Reading an antibody interface with a HicB family protein

The starting design is an antibody Fv that sits against a largely helical face of its target, a HicB family protein.

Target: MKSRNMMAALWEEGGGYVAACPELGVASCGRTPADALSNLKDAVDLYMENARALGFADDLEGALLARRKFASTFEVEG

Starting design: VH: QVQLVQSGAEVKKPGASVKVSCKAFGYTFTSDVIHWVRQAPGQGLEWVGWINPKKGLTRYAQKFQGRVTMTRDTSISTAYMELSRLRSDDTAVYYCARGRIRQSLALDSWGQGTMVTVSS VL: DIQMTQSPSSVSASVGDRVTIACQASQYIINFLNWYQQRPGKAPQLLIYAAFDLQSGVPSRFSGSGSGTDFTLTINSLQPEDFATYYCQQNRSTLLTFGGGTKLEIK

Predicted starting complex, target first:
Amino acid sequence: MKSRNMMAALWEEGGGYVAACPELGVASCGRTPADALSNLKDAVDLYMENARALGFADDLEGALLARRKFASTFEVEG
Amino acid sequence: QVQLVQSGAEVKKPGASVKVSCKAFGYTFTSDVIHWVRQAPGQGLEWVGWINPKKGLTRYAQKFQGRVTMTRDTSISTAYMELSRLRSDDTAVYYCARGRIRQSLALDSWGQGTMVTVSS
Amino acid sequence: DIQMTQSPSSVSASVGDRVTIACQASQYIINFLNWYQQRPGKAPQLLIYAAFDLQSGVPSRFSGSGSGTDFTLTINSLQPEDFATYYCQQNRSTLLTFGGGTKLEIK
């Protein structure tokens, strides 16, 4: 109810870092990976609070109930 | 790609009502909030309220309570703002804007604005 | 309601200058602040959300900083197209409020 583990993906962009939460589609940035992750946490907390206050709480259900989360990378031709 | 298109300019007398429309294109209308913001000539931005297009839930700035009604028609992806008992100080450009829940409620797409002029 | 105070109300600067615009909230809002640019006769456009996150398509000469109650928009290497009015807006609450605006004039 009070605390949930969310996924974060981070990558370098334009001399800084982007952090994104794939379950919720929220992203933020920072000067360092730690800054980007901290800013992402704040953005996700706000998004969840706003979604409930604005009547979009149903959109949170799938992401908050997800279990066994995995991450990987894969090669593409560019 | 995302576009909000508003109804045309209106001239009204004091005491009348005005209803401004805002039609959404290029995204799922029910996925984000629509905000209404006004700007009197030469003045700053003033938030009027928001509507959740999915559920029709609304909140208004205290200044407009009792005079504003926000509605929507999801079948035509259109939001409406109606302001009643108009006064000369309601003369302003009225904007609709999409509030991105996932981007800190940022107003990332704005309509072109609707000038409402209230004069005798 | 959360009050937003912008300073200065207007500023004149030359192309190439660095300009700083301040915004102060009446209560702690963490980093829940957005910045907008409004060119004359146009609708506002989002520049920065969450105090420092640059909106897609916005030039990198724009940056935001601050947290809590004190926030800053910085424009590095001012360009002629940056002549506009800039607004901050808090969203710690779903009841949004805007700062009074800062008009940037190019010398």

All structures and effects here come from computation, not from experiment. The prefixes H: and L: mark the antibody's heavy and light chains, target residues have no prefix, and numbering is sequential along each chain.

H:V33, H:W50, H:I101, H:L105 and L:T94 gather around the target's L54. H:N52 and H:K55 hydrogen-bond to the backbone nearby, H:R102 reaches L24 and Y47, and L:F32 rests on D42 and L46. Each candidate is made from the current lead, initially this design, and compared with it.

Problem: H:V33 lies against L54 and F56, while L:D53 grazes A27, S28 and C29. What follows from H:V33Y with L:D53G?

Solution: Predicted affinity decreases sharply, and no reliable pose emerges. Tyrosine may be too large for the valine's space, although the glycine could also contribute.

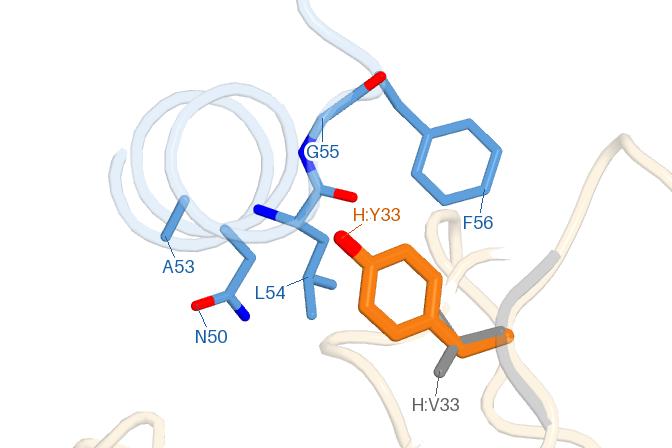
H:V33Y is overlaid on the earlier pose near L54 and F56, with the old side chain gray, the new one orange and target residues blue. The close-ups each come from a single predicted structure, whose polar contacts are dashed; only those that persist from model to model count as bonds in the text.

Problem: H:S31 brushes F56. H:R102 hydrogen-bonds to Y47 and the L24 backbone and lies along G25 and V26. How do H:S31Y and H:R102S fare?

Solution: Predicted affinity is about unchanged. The tyrosine only brushes F56, and the serine keeps just a faint touch on G25. New hydrogen bonds, from the H:I101 backbone to Y47 and from L:N31 to the A27 backbone, may offset the losses.

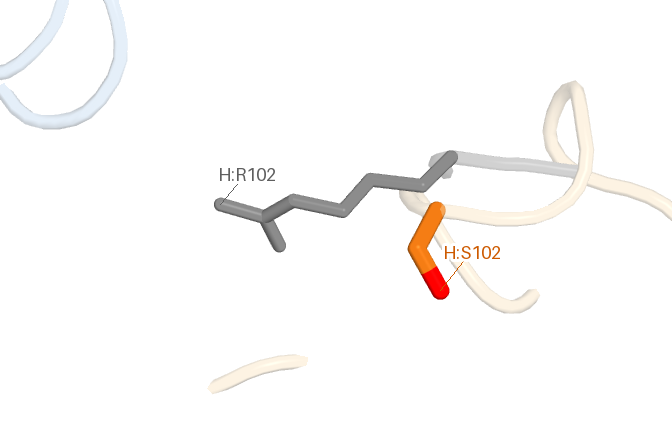
H:R102S is shown in the new pose, with no target residue close enough to draw.

Problem: H:N52 hydrogen-bonds to the backbone of L54 and G55 and leans on F56. H:K55 bonds to the G55 backbone and forms a salt bridge with D58. What happens with H:N52F and H:K55H?

Solution: Predicted affinity decreases. The pose is uncertain, but phenylalanine cannot supply asparagine's hydrogen bonds, and histidine is shorter than lysine and mostly uncharged, so either could be responsible.

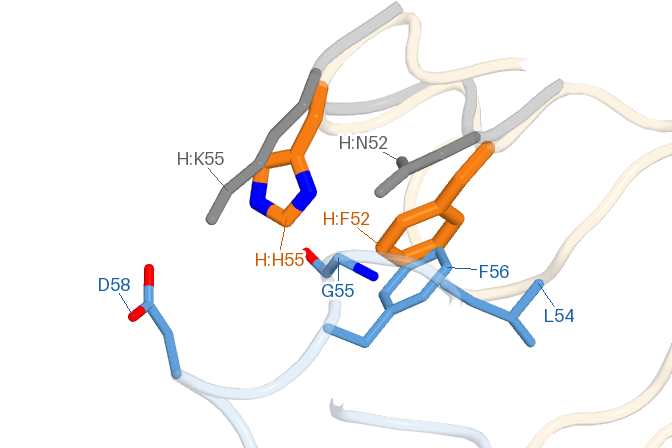
H:N52F and H:K55H are overlaid on the earlier pose beside L54, G55, F56 and D58.

Problem: Suppose H:N52I replaces the amide beside L54 and G55, and H:R102A shortens the side chain reaching L24 and Y47. What should we expect?

Solution: There is a large decrease in predicted affinity, with no dependable pose. Since an earlier candidate tolerates losing the arginine, suspicion falls mainly on H:N52I.

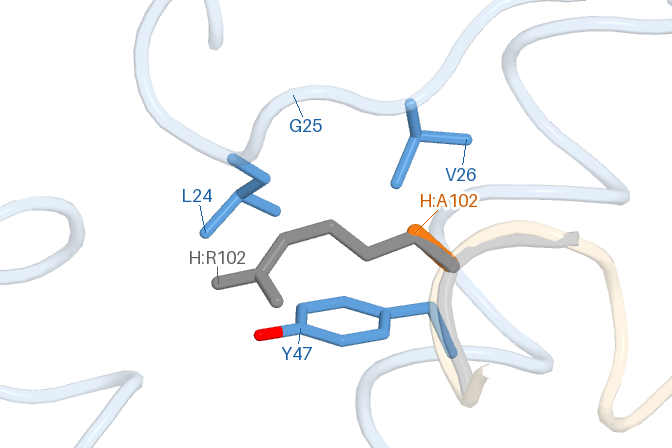
H:R102A is overlaid on the earlier pose near L24, G25, V26 and Y47.

Problem: H:L57 lightly touches A53, L54 and G55, beside the asparagine's site. What if H:N52I comes with H:L57V instead?

Solution: Again predicted affinity decreases steeply, and the antibody cannot be placed with confidence. The shared mutation suggests that the asparagine's hydrogen bonds matter, though it is not tested alone.

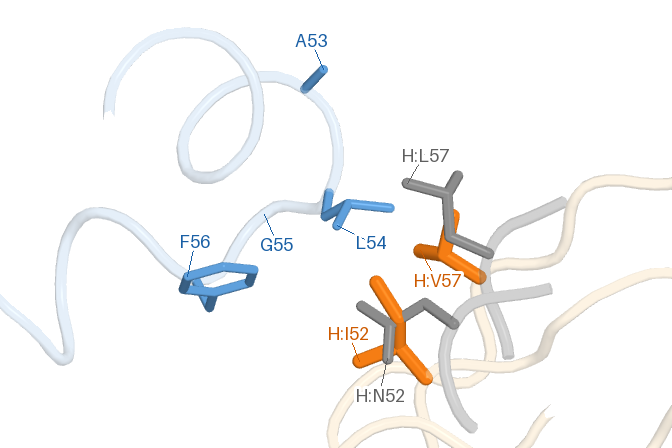
H:N52I and H:L57V appear with A53, L54, G55 and F56.

Problem: L:F52 skims C29 and N39, and H:R102 still holds L24 and Y47. What do H:R102Y and L:F52Y do?

Solution: Predicted affinity holds roughly steady. H:Y102 bonds to the D59 backbone and meets L60, while L:Y52 settles on S28 and C29. Meanwhile H:K55 loses its salt bridge and H:V33 leaves L54, so gains and losses plausibly cancel.

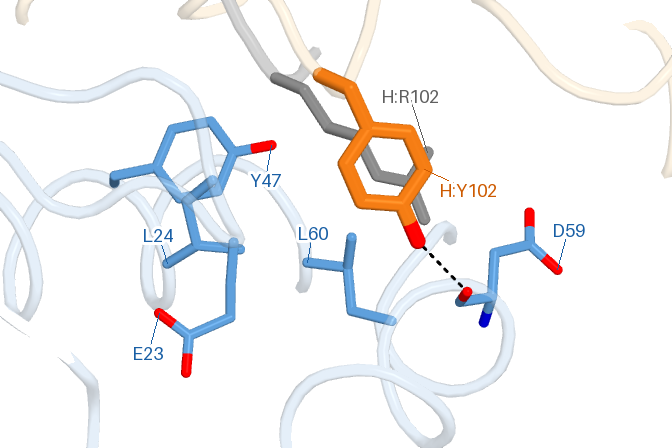
H:R102Y is shown in the new pose among E23, L24, Y47, D59 and L60.

Problem: In the third heavy-chain binding loop, H:G99 has no stable target contact and H:S104 grazes L46. What comes of H:G99M with H:S104G?

Solution: Predicted affinity increases, and this candidate becomes the current lead. The methionine just reaches L54, and the glycine brushes G25. H:R102 gains a bond to the E23 backbone and H:L105 meets Y47, although the salt bridge to D58 goes. Methionine may extend the nonpolar cover over L54 while glycine lets the loop resettle, but their contributions cannot be separated.

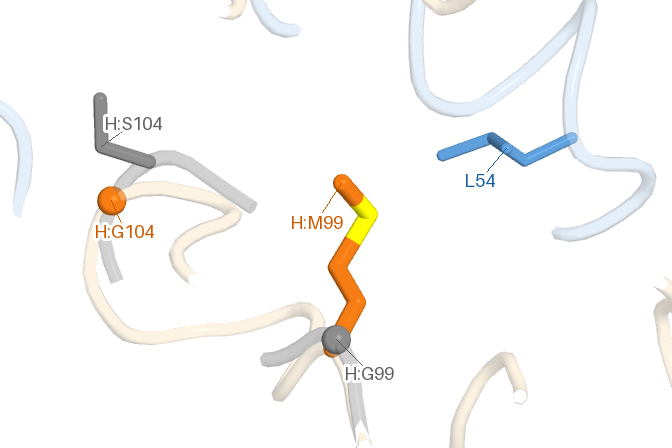
H:G99M and H:S104G are shown in the new pose with L54.

Problem: L:F52 now rests on V18, A27 and C29, and H:N52 keeps its bonds to L54 and G55. How about H:N52W with L:F52V?

Solution: Predicted affinity decreases greatly, leaving no trustworthy pose. Tryptophan probably cannot reproduce the small amide's bonding geometry, and valine may cover less of the target's strands.

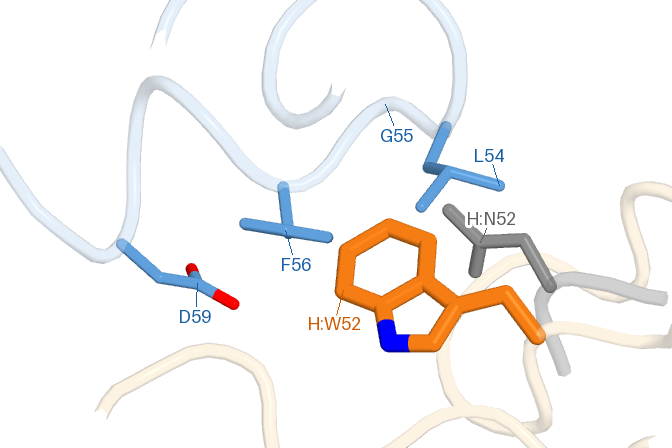
H:N52W appears beside L54, G55, F56 and D59.

Problem: H:L105 presses against Y47, and L:D53 has slight contact with A27. Where do H:L105M and L:D53L take us?

Solution: To an increase in predicted affinity, so both mutations join the current lead. H:M105 lies along Y47, N50, A51 and L54, whereas L:L53 still only skims A27. The flexible methionine seems to follow the helix better than branched leucine, though removing the aspartate's charge may help too.

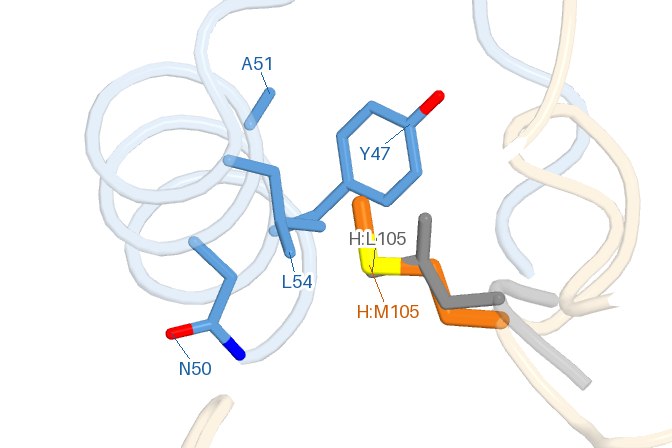
H:L105M appears with Y47, N50, A51 and L54.

Problem: Neither H:T28 nor H:R100 touches the target consistently. What is the effect of H:T28I and H:R100N?

Solution: Predicted affinity hardly moves. Neither new residue engages the target, which probably explains the tolerance, even though H:R102 loses a contact with L60.

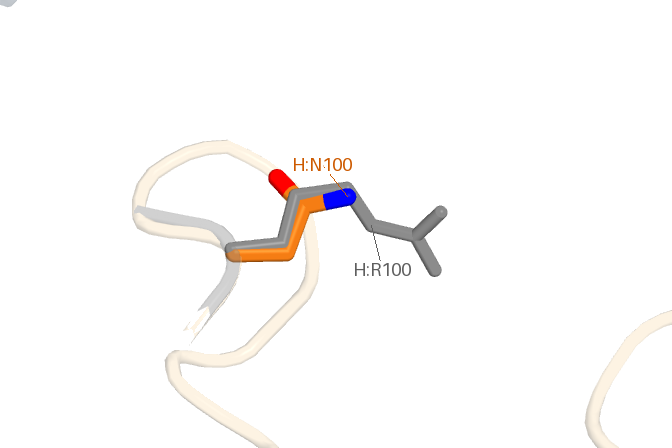
H:R100N is shown in the new pose, with no target residue near enough to draw.

Problem: H:R102 bonds to the E23 backbone and touches L60, while L:F52 covers V18, A27, S28 and C29. What results from H:R102F and L:F52L?

Solution: Predicted affinity stays about level. H:F102 nestles against L24, L60 and A63, while L:L52 retains only V18. New nonpolar contact in one place may balance its loss in another.

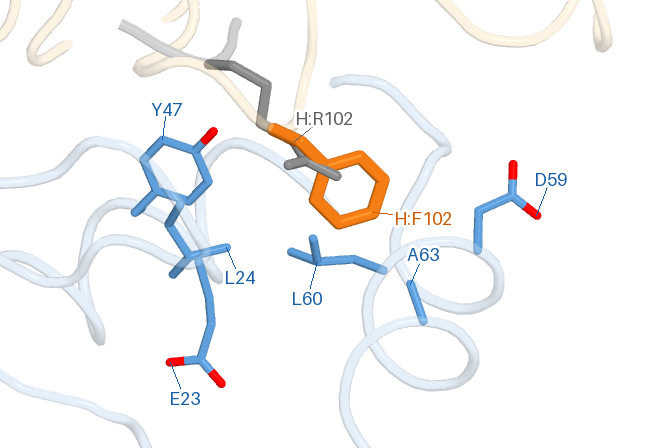
H:R102F appears among E23, L24, Y47, D59, L60 and A63.

Problem: H:K54 forms a salt bridge with D59, and L:S93 grazes N50. What do you expect of H:K54H with L:S93Y?

Solution: This pair decreases predicted affinity. Histidine makes no lasting contact, tyrosine still only grazes N50, and H:R102 slips off L60. The lost charge pairing is the likeliest cause, though the tyrosine cannot be cleared.

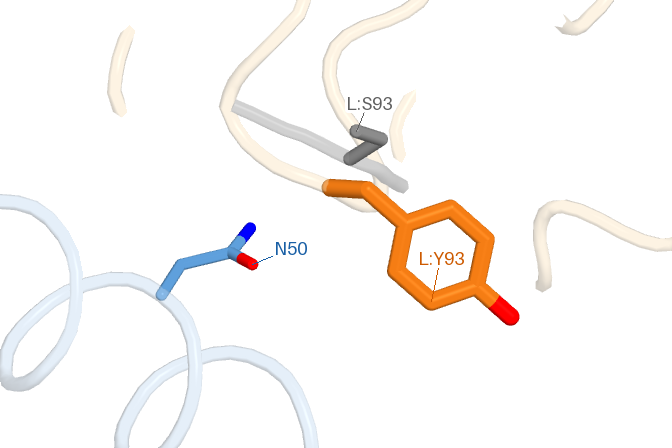
L:S93Y appears beside N50.

Problem: L:F32 sits on A43, L46 and Y47, and L:A50 has no regular partner on the target. How do L:F32Y and L:A50S compare?

Solution: Little changes in predicted affinity. Tyrosine stays on A43 and L46 and bonds to the A43 backbone, while serine remains unengaged. Losing the ring's Y47 contact and a backbone bond from L:N91 to N50 may cancel the gain.

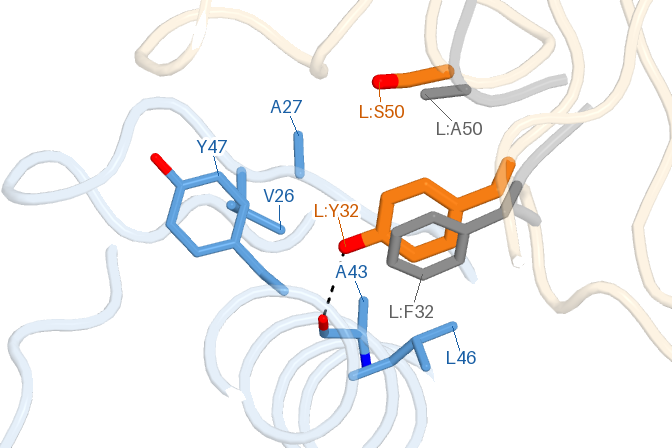
L:F32Y and L:A50S appear with V26, A27, A43, L46 and Y47.

Problem: Return to H:K54, paired with D59, and H:R102, touching E23 and L60. What happens with H:K54R and H:R102Y?

Solution: Predicted affinity remains much the same. H:R54 preserves the salt bridge, and H:Y102 merely skims L24, Y47 and D59. This fits the idea that H:54 needs a positive charge while H:102 is permissive.

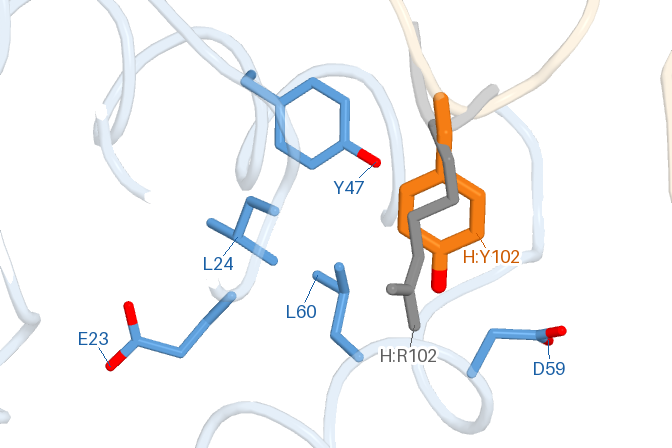
H:R102Y appears among E23, L24, Y47, D59 and L60.

Problem: H:W50 covers A53 and L54, next to where H:N52 bonds to the target backbone. What do H:W50Y and H:N52Y bring?

Solution: They bring a large decrease in predicted affinity. H:Y50 keeps only L54. H:Y52 lies on G55 and F56 and hydrogen-bonds to D59, but the bonds to the L54 and G55 backbone are gone. The new contacts apparently cannot replace them, and the smaller ring at H:50 may add to the cost.

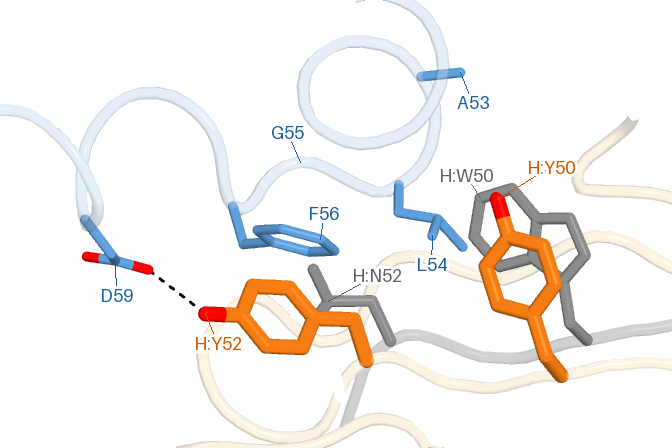
H:W50Y and H:N52Y appear with A53, L54, G55, F56 and D59.

The best design overall carries H:G99M, H:S104G, H:L105M and L:D53L. Its predicted affinity is far above that of the start, and its interface is modelled with moderate confidence.

Final design: VH: QVQLVQSGAEVKKPGASVKVSCKAFGYTFTSDVIHWVRQAPGQGLEWVGWINPKKGLTRYAQKFQGRVTMTRDTSISTAYMELSRLRSDDTAVYYCARMRIRQGMALDSWGQGTMVTVSS VL: DIQMTQSPSSVSASVGDRVTIACQASQYIINFLNWYQQRPGKAPQLLIYAAFLLQSGVPSRFSGSGSGTDFTLTINSLQPEDFATYYCQQNRSTLLTFGGGTKLEIK

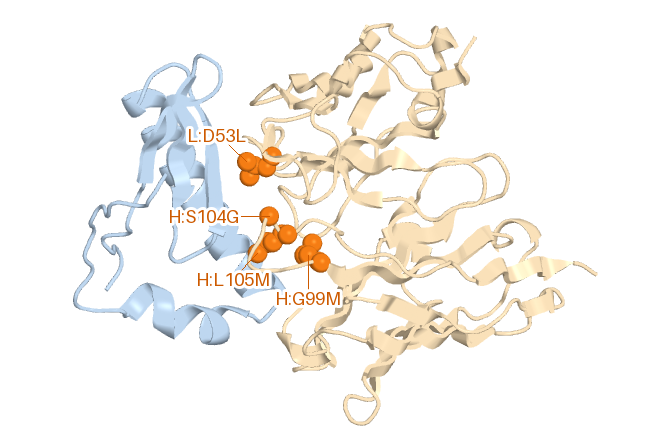
The final complex shows the target in pale blue and the binder in pale orange, with side chains that differ from the start as orange spheres.

What, then, does this target want? The predictions favor nonpolar cover over L54 and F56, supplied by H:V33, H:W50, H:M99 and H:I101, and a flexible hydrophobic side chain at H:105, with glycine beside it, following the helix from Y47 to L54. They favor asparagine at H:52 for the backbone of L54 and G55, and lysine or arginine at H:54 opposite D59. On the light chain, an aromatic ring at L:32 suits A43 and L46, while L:F52 covers the strands, with tyrosine or leucine tolerated in the pairs tried. H:102 accepts varied side chains.

The predictions argue against bulky or nonpolar replacements for H:N52, since every candidate carrying one loses ground, and more tentatively against a large ring at H:33 or losing the charge at H:54. Because the mutations come in pairs, each of these preferences remains an inference.